# Interface review of a minibinder for Spt5

The target is transcription elongation factor Spt5 from Methanocaldococcus jannaschii: MIFAVRTMVGQEKNIAGLMASRAEKEQLDVYSILASESLKGYVLVEAETKGDVEELIKGMPRVRGIVPGTIAIEEIEPLLTPKKIIENIEKGDVVEIIAGPFKGERAKVIRVDKHKEEVTLELENAAVPIPITLPVEGVKIVSKHKD

The starting design is a 72-residue minibinder: PPPFRPLLYNLFQIAKSDDPDVVESAIEGLYRYGRFNGLEEEVAAISFEEFREKYGKNPDFNIYVPNPALLN

Modelled complex:
């Protein structure tokens, strides 16, 4: 099972090293640990159970917790892409809002601002008559556009 | 411990290794992982050529395997 562990930004490599040392010394069922410059604020941990990851990070400074749920294999590739979330979201894509008052709503991307890392959305249910602008971290792609 | 190499390790080898035998072994290991865990379709959907293109160029890609016996 693969878990994402939230860390202080910039500490990913240091924390991954500490994790590796602790897992070896304490013989935890932690199978692999991955850190990448492309994955700021997170370390991926492959382990037998969530309990193994909880023990791994217990008392470890600059660790903020375990992201709820496990990471599916098809979700790993996008997480390792360097700062490409904004580049993967394009005008015409359908996204789901994952935070805030519109959580769970679907919307069509009408504009992408790569410099601000924001997307302008039009809600599919038309409950909001004006477009809304959200950070790219606040949405996930449901369907890619077709040319 | 699982009867195969860790999933993240196999993905790392597919992305980074210059040895075609190591890459082929890592792909086989990933297919075995998929069969054992009921993820055959998810594994079969991965384009390993695209995966190598994207992640083989990432210079800051660190993986740790705390139990090196899993790599045998």
């Amino acid at each position: 099972m693969i878990f994402a562990v939230r860390t202080m930004v910039g500490q990913e490599k240091n924390i991954a090293g500490l994790m590796a040392s602790r897992a070896e010394k304490e013989q935890l069922d932690v199978y692999s640990i991955l850190a990448s410059e492309s994955l700021k604020g997170y370390v991926l941990v492959e382990a037998e159970t969530k309990g193994d990851v909880e023990e791994l990070i217990k008392g470890m400074p600059r660790v903020r917790g375990i992201v709820p749920g496990t990471i599916a294999i098809e979700e790993i590739e996008p997480l390792l892409t360097p700062k490409k979330i904004i580049e993967n979201i394009e005008k015409g894509d359908v996204v789901e809002i994952i935070a805030g008052p519109f959580k769970g709503e679907r919307a069509k991307v009408i504009r992408v601002d790569k410099h601000k890392e924001e997307v302008t959305l039009e809600l599919e249910n038309a409950a909001v008559p004006i477009p809304i602008t959200l950070p790219v971290e606040g949405v996930k792609i449901v369907s890619k556009h077709k040319d | 411990p699982p009867p195969f190499r860790p999933l993240l390790y196999n993905l790392f080898q597919i992305a980074k290794s210059d040895d075609p035998d190591v890459v082929e072994s890592a792909i086989e290991g990933l297919y075995r992982y998929g069969r054992f865990n009921g993820l055959e379709e998810e594994v079969a959907a991965i384009s390993f050529e695209e995966f190598r293109e994207k992640y083989g160029k990432n210079p800051d890609f660190n993986i740790y395997v705390p139990n090196p016996a899993l790599l045998n």

All structures here are computed models, and every binding outcome is a prediction drawn from them rather than a measurement.

The site has two adjoining parts. One is an exposed strand edge, where target Ile33 and Ala35 form backbone hydrogen bonds with binder Tyr64 and Asn62. The other is a hydrophobic surface that includes target Ile2, Leu34, Ile73 and Ile76, covered by Leu7, Leu8 and Leu11 of the binder's first helix. Around them, the binder's fourth helix meets target Glu77 and Leu80, and the following loop runs past target Ser36, Glu37 and Ser38.

## 1. Phe12Met, Asn62Glu, Ile63Val and Leu70Tyr

Together, Phe12Met, Asn62Glu, Ile63Val and Leu70Tyr give a predicted gain over the start, and this variant becomes the current lead. On the binder's strand, Glu62 keeps the backbone bond to target Ala35 and adds a salt bridge to target Lys13. Val63 rests against target Leu34, which isoleucine only grazed. Loop residue Tyr70 contacts target Tyr31 as leucine did, and position 12 in the first helix has no stable contact before or after. The new charge pair is a plausible contributor, but no mutation is tested alone.

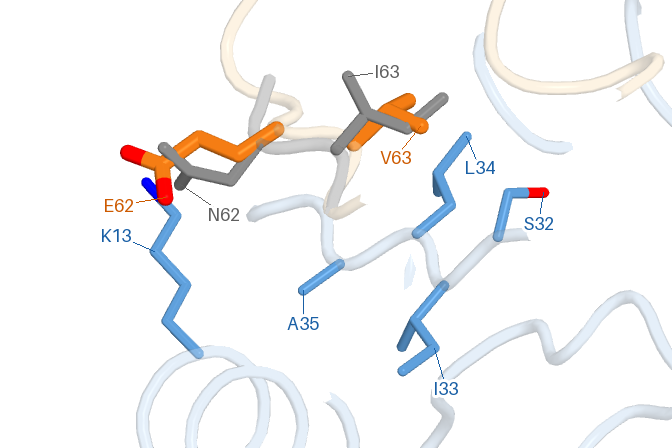
Asn62Glu and Ile63Val near target Lys13, Leu34 and Ala35, with old side chains gray, new ones orange and target residues blue. Here and below, any dashes link polar atoms that lie close in one sampled model; the discussion ignores those that don't recur across predictions.

## 2. Tyr64Met

Computed binding goes down with Tyr64Met, so the lead keeps tyrosine. From the binder's strand, the ring lies against target Ala16, Ala20 and Ile33. Methionine retains the backbone bond and both alanine contacts and reaches target Gly17, but no longer packs against Ile33. Contacts also shift around the binder's first helix, where Leu7 leaves target Ile2 and Leu8 leaves target Ile76, so the cause need not be local.

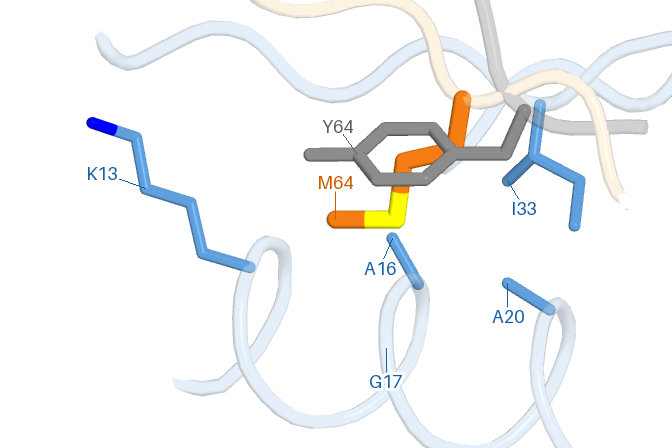
Tyr64Met beside target Ala16, Gly17, Ala20 and Ile33.

## 3. Phe61Leu

Phe61Leu leaves computed binding about level and is not kept. At the start of the binder's strand, phenylalanine spans target Leu34, Ser36 and Leu80, whereas leucine touches only Leu34. The ring's wider reach therefore seems dispensable.

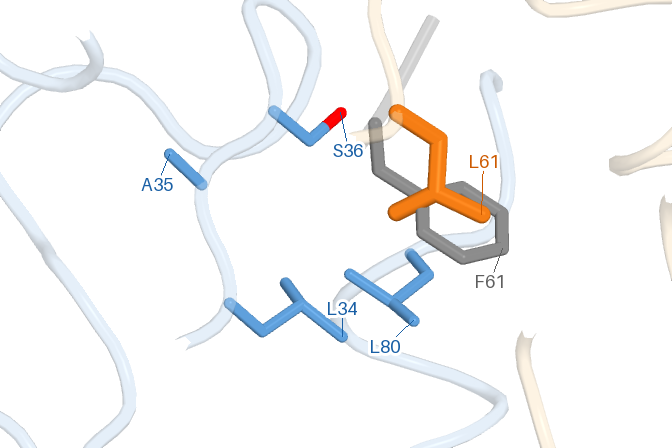
Phe61Leu with target Leu34, Ser36 and Leu80.

## 4. Val63Leu

Val63Leu is computed to be roughly neutral, and valine stays. Either side chain on this strand meets target Leu34, so the extra carbon finds no new partner. Elsewhere, binder Met12 picks up Leu34, while binder Leu8 loses packing against target Leu44 and Glu46.

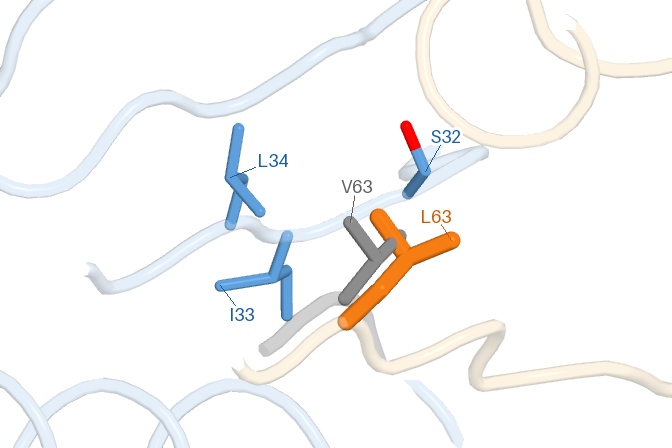
Val63Leu opposite target Ser32, Ile33 and Leu34.

## 5. Asn37Phe

The Asn37Phe variant is superior by the score and becomes the current lead. Asparagine, in the binder's second helix, has no lasting target contact, and phenylalanine only brushes target Tyr31. However, binder Phe4 replaces Pro2 against that tyrosine, and binder Tyr33 gains a hydrogen bond to target Glu46. The benefit may be indirect, with the new ring helping to seat other binder side chains.

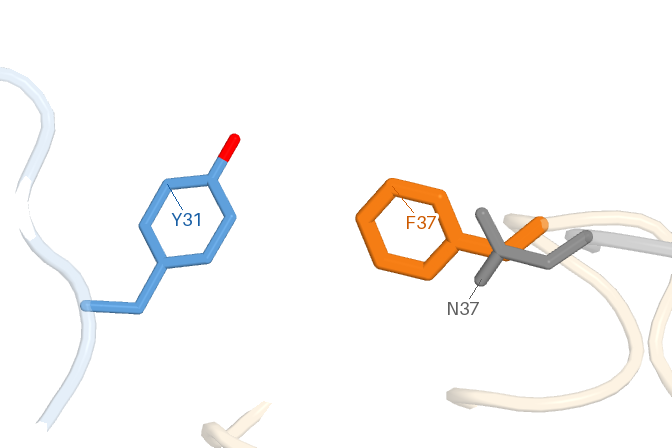
Asn37Phe near target Tyr31.

## 6. Phe61Tyr

Phe61Tyr is probably a predicted loss and is set aside. In the current lead, Phe61 contacts target Leu34 and Ser36. Tyrosine gives up Leu34, reaches target Ser38 and Leu80, and hydrogen bonds to the Leu80 backbone. Meanwhile, binder Tyr55 loses its bond to target Glu77 and its packing against Glu77 and Thr81. The new hydrogen bond may come at the price of unsettling a neighbor.

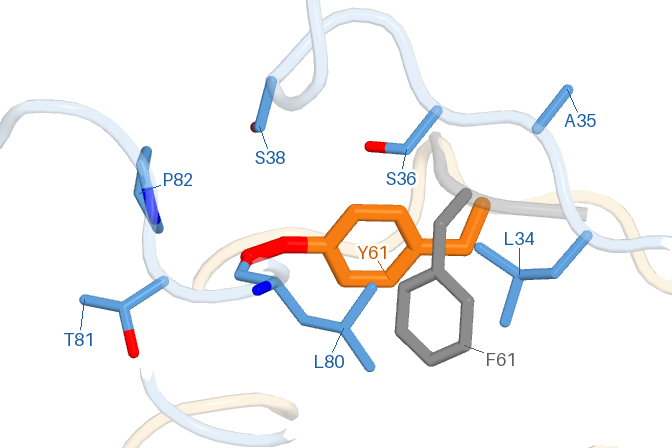
Phe61Tyr among target Leu34, Ser36, Ser38 and Leu80.

## 7. Tyr64Lys

With Tyr64Lys, predicted binding hardly moves, and the lead is unchanged. Lysine keeps the backbone bond to target Ile33 and lies along target Ala16, Gly17 and Ala20, presumably using its hydrocarbon stem. It loses packing against Ile33 just as methionine did on an earlier lead, so these contacts do not explain why the two fare differently.

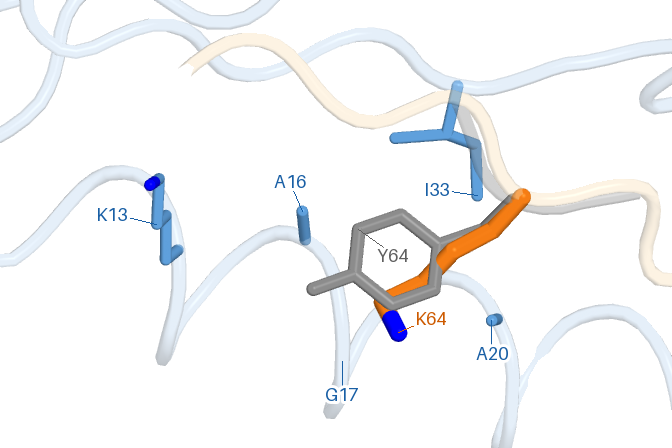
Tyr64Lys alongside target Ala16, Gly17, Ala20 and Ile33.

## 8. Tyr55Val

Computed binding goes up with Tyr55Val, which is carried forward. Tyrosine, in the binder's fourth helix, contacts target Glu77, Leu80 and Thr81 and hydrogen bonds to the Glu77 backbone. Valine keeps only the packing against Glu77 and Leu80, while binder Phe51 now reaches Glu77 too. A compact side chain may let this helix settle well enough to outweigh the lost bond.

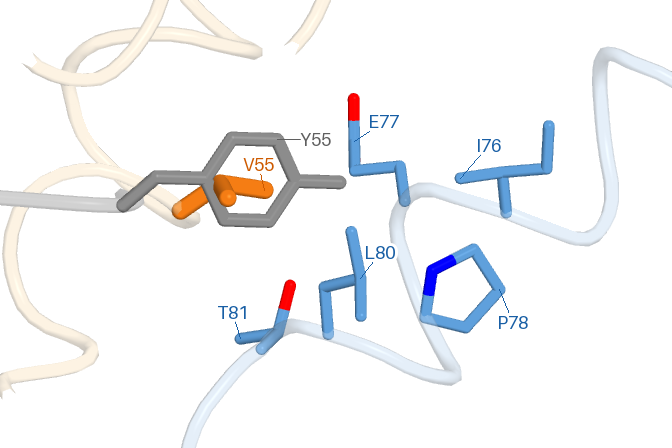
Tyr55Val facing target Glu77, Leu80 and Thr81.

## 9. Arg32Glu, Lys54Arg, Val55Tyr and Phe61Tyr

The combination of Arg32Glu, Lys54Arg, Val55Tyr and Phe61Tyr is computed to be unfavorable and is dropped. Position 32, in the binder's second helix, stays off the interface. Arg54 preserves lysine's salt bridge to target Glu77, Tyr55 hydrogen bonds to target Glu77 and Thr81, and Tyr61 adds contact with target Leu34. Yet binder Asn58 loses its hydrogen bonds to target Ser36 and Leu80 and its contact with Pro82. The two tyrosines may crowd the loop between them, although the loss cannot be assigned to one mutation.

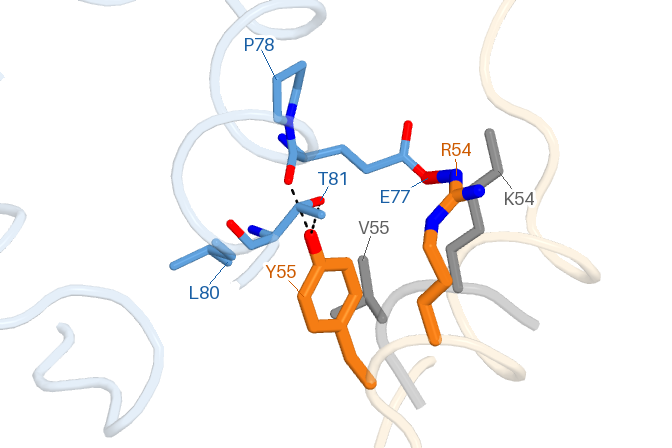
Val55Tyr and Lys54Arg with target Glu77, Leu80 and Thr81.

## 10. Phe61Ile

Phe61Ile brings a predicted gain and joins the lead. By this stage phenylalanine packs only against polar target Ser36. Isoleucine instead meets hydrophobic target Leu34, and binder Asp60 gains a hydrogen bond to the backbone of target Glu37. Leucine also touched Leu34, without benefit, so isoleucine's beta branching, which suits strands, may matter. The comparison is imperfect because the two were tried on different leads.

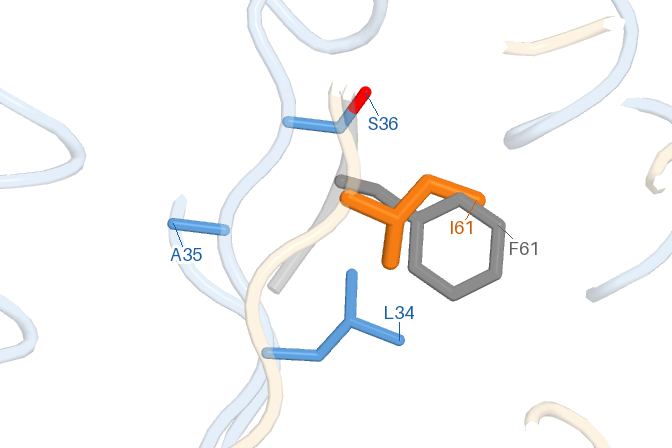
Phe61Ile next to target Leu34, Ala35 and Ser36.

## 11. Asp60His

Asp60His about ties with the lead by the score and is not adopted. In the loop before the binder's strand, aspartate forms a salt bridge with target Lys13 but sits near the like charge of target Glu37. Histidine removes both while keeping the backbone bonds to target Ser36 and Glu37. Lost attraction and relieved repulsion may roughly cancel.

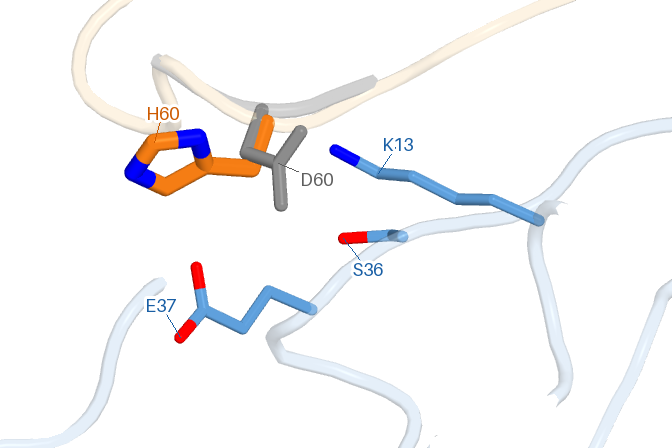
Asp60His with target Lys13, Ser36 and Glu37.

## 12. Ser25Asp

No clear change is predicted for Ser25Asp, so serine remains. Neither residue at this position in the binder's second helix makes a persistent target contact, which fits the neutral result.

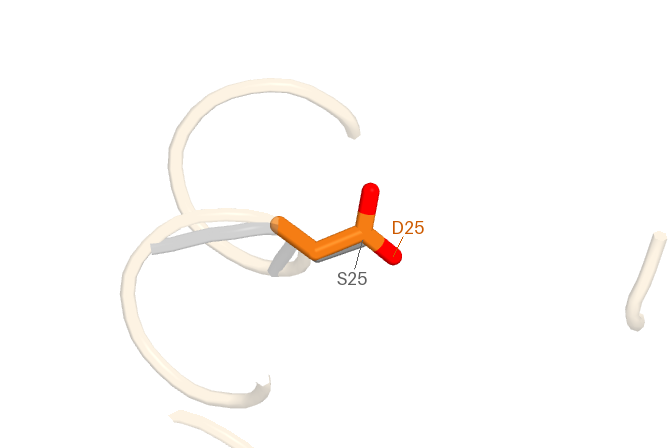
Ser25Asp, with no target residue near enough to show.

## 13. Lys16Asn, Val55Tyr, Val63Leu and Val65Phe

A large predicted loss follows Lys16Asn, Val55Tyr, Val63Leu and Val65Phe, and none is kept. Position 16, in the binder's first helix, remains out of contact, and Leu63 meets target Leu34 as valine does. Tyr55 holds target Leu80 but loses Glu77. Loop residue Phe65 presses against target Ser32, which valine only skimmed. The binder's front end also rearranges: Pro6, Leu8 and Leu11 lose target Ser32, Ile2 and Ile76, respectively, though other contacts form. Bulk at position 65 could be displacing this segment, but that is not tested separately.

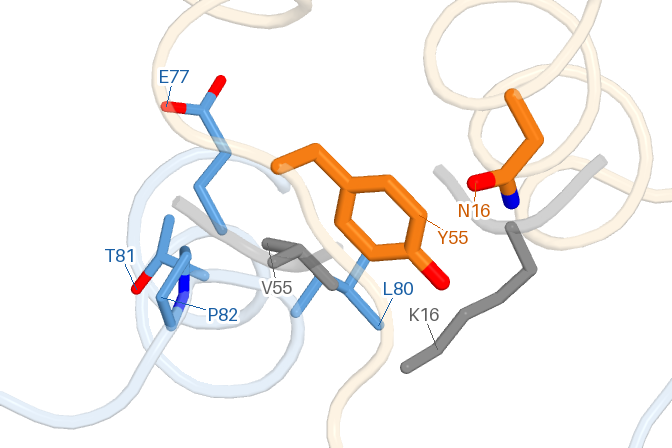
Val55Tyr and Lys16Asn, shown with target Glu77, Leu80, Thr81 and Pro82.

## 14. Asp60Glu

Computed binding holds about steady with Asp60Glu, and the lead retains aspartate. The longer side chain keeps both the salt bridge to target Lys13 and the closeness to negatively charged target Glu37. One hydrogen bond to the Glu37 backbone disappears, but those made by the binder's main chain persist and may matter more.

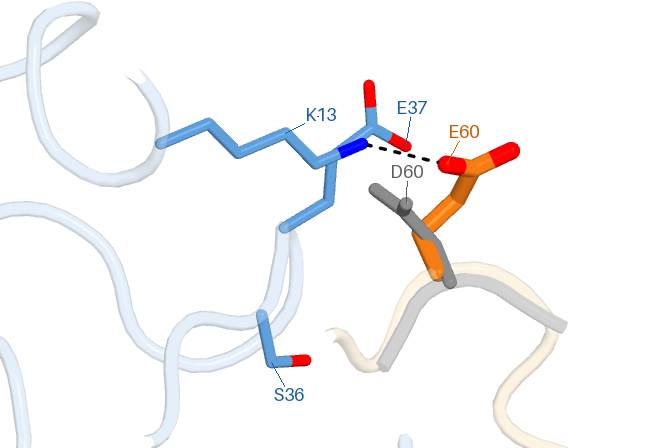
Asp60Glu near target Lys13, Ser36 and Glu37.

## 15. Asn58Leu

Asn58Leu is far inferior by the score and is discarded. From its binder loop, asparagine hydrogen bonds to target Ser36, Ser38 and the Leu80 backbone and rests against Pro82. Leucine is similar in size, but its side chain cannot form hydrogen bonds. The variant cannot be placed reliably on the target, so its contacts are unknown. Loss of the polar network is the likely cause.

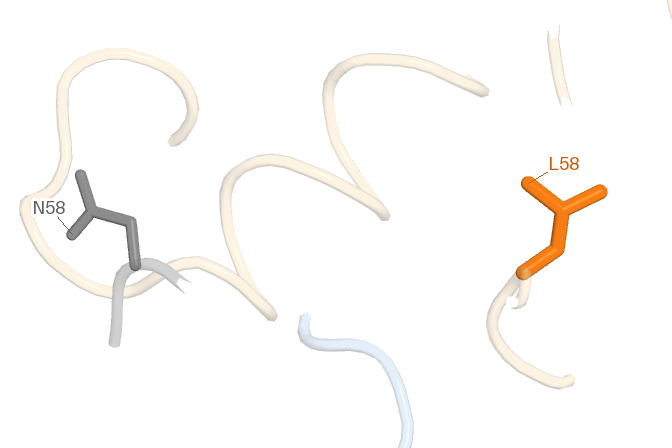
Asn58Leu, with the old binder overlaid on the new pose and no target residue close enough to draw.

## The best design

The best design is the lead from variant 10, which is far superior to the start by the score. It carries Phe12Met, Asn37Phe, Tyr55Val, Phe61Ile, Asn62Glu, Ile63Val and Leu70Tyr, and its interface is modeled with confidence.

Its sequence is: PPPFRPLLYNLMQIAKSDDPDVVESAIEGLYRYGRFFGLEEEVAAISFEEFREKVGKNPDIEVYVPNPAYLN

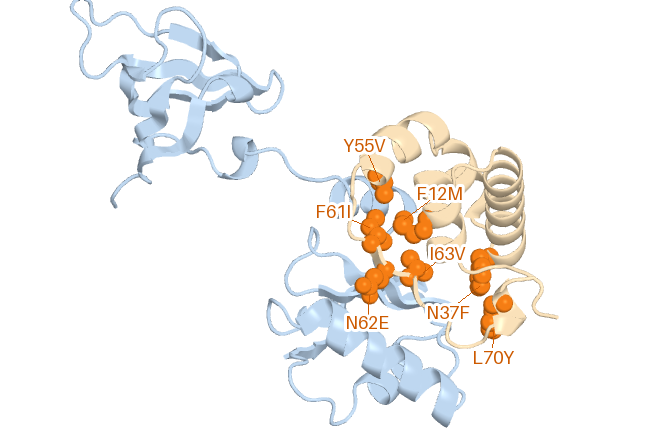
The final complex, with the target pale blue, the binder pale orange and side chains that differ from the start as orange spheres.

## What Spt5 wants from a binder

The predictions favor a binder strand paired with target Ile33 and Ala35, with compact, branched Ile61 and Val63 against target Leu34. Binder Glu62 complements target Lys13, though its separate worth is unknown. Tyrosine or lysine serves at binder position 64, and position 60 accepts aspartate, glutamate or histidine with its main-chain bonds intact.

The clearest preference is for binder Asn58, whose amide suits the polar groups of target Ser36, Ser38 and the Leu80 backbone. Valine is favored over tyrosine at binder position 55, and phenylalanine over asparagine at 37. Binder Leu7, Leu8 and Leu11, never varied, cover the target's hydrophobic surface together with Met12.

The predictions argue against leucine at binder position 58, methionine at 64, tyrosine at 55 and probably tyrosine at 61. Around the Asn58 loop, they favor modest hydrophobic side chains that leave its hydrogen bonds in place.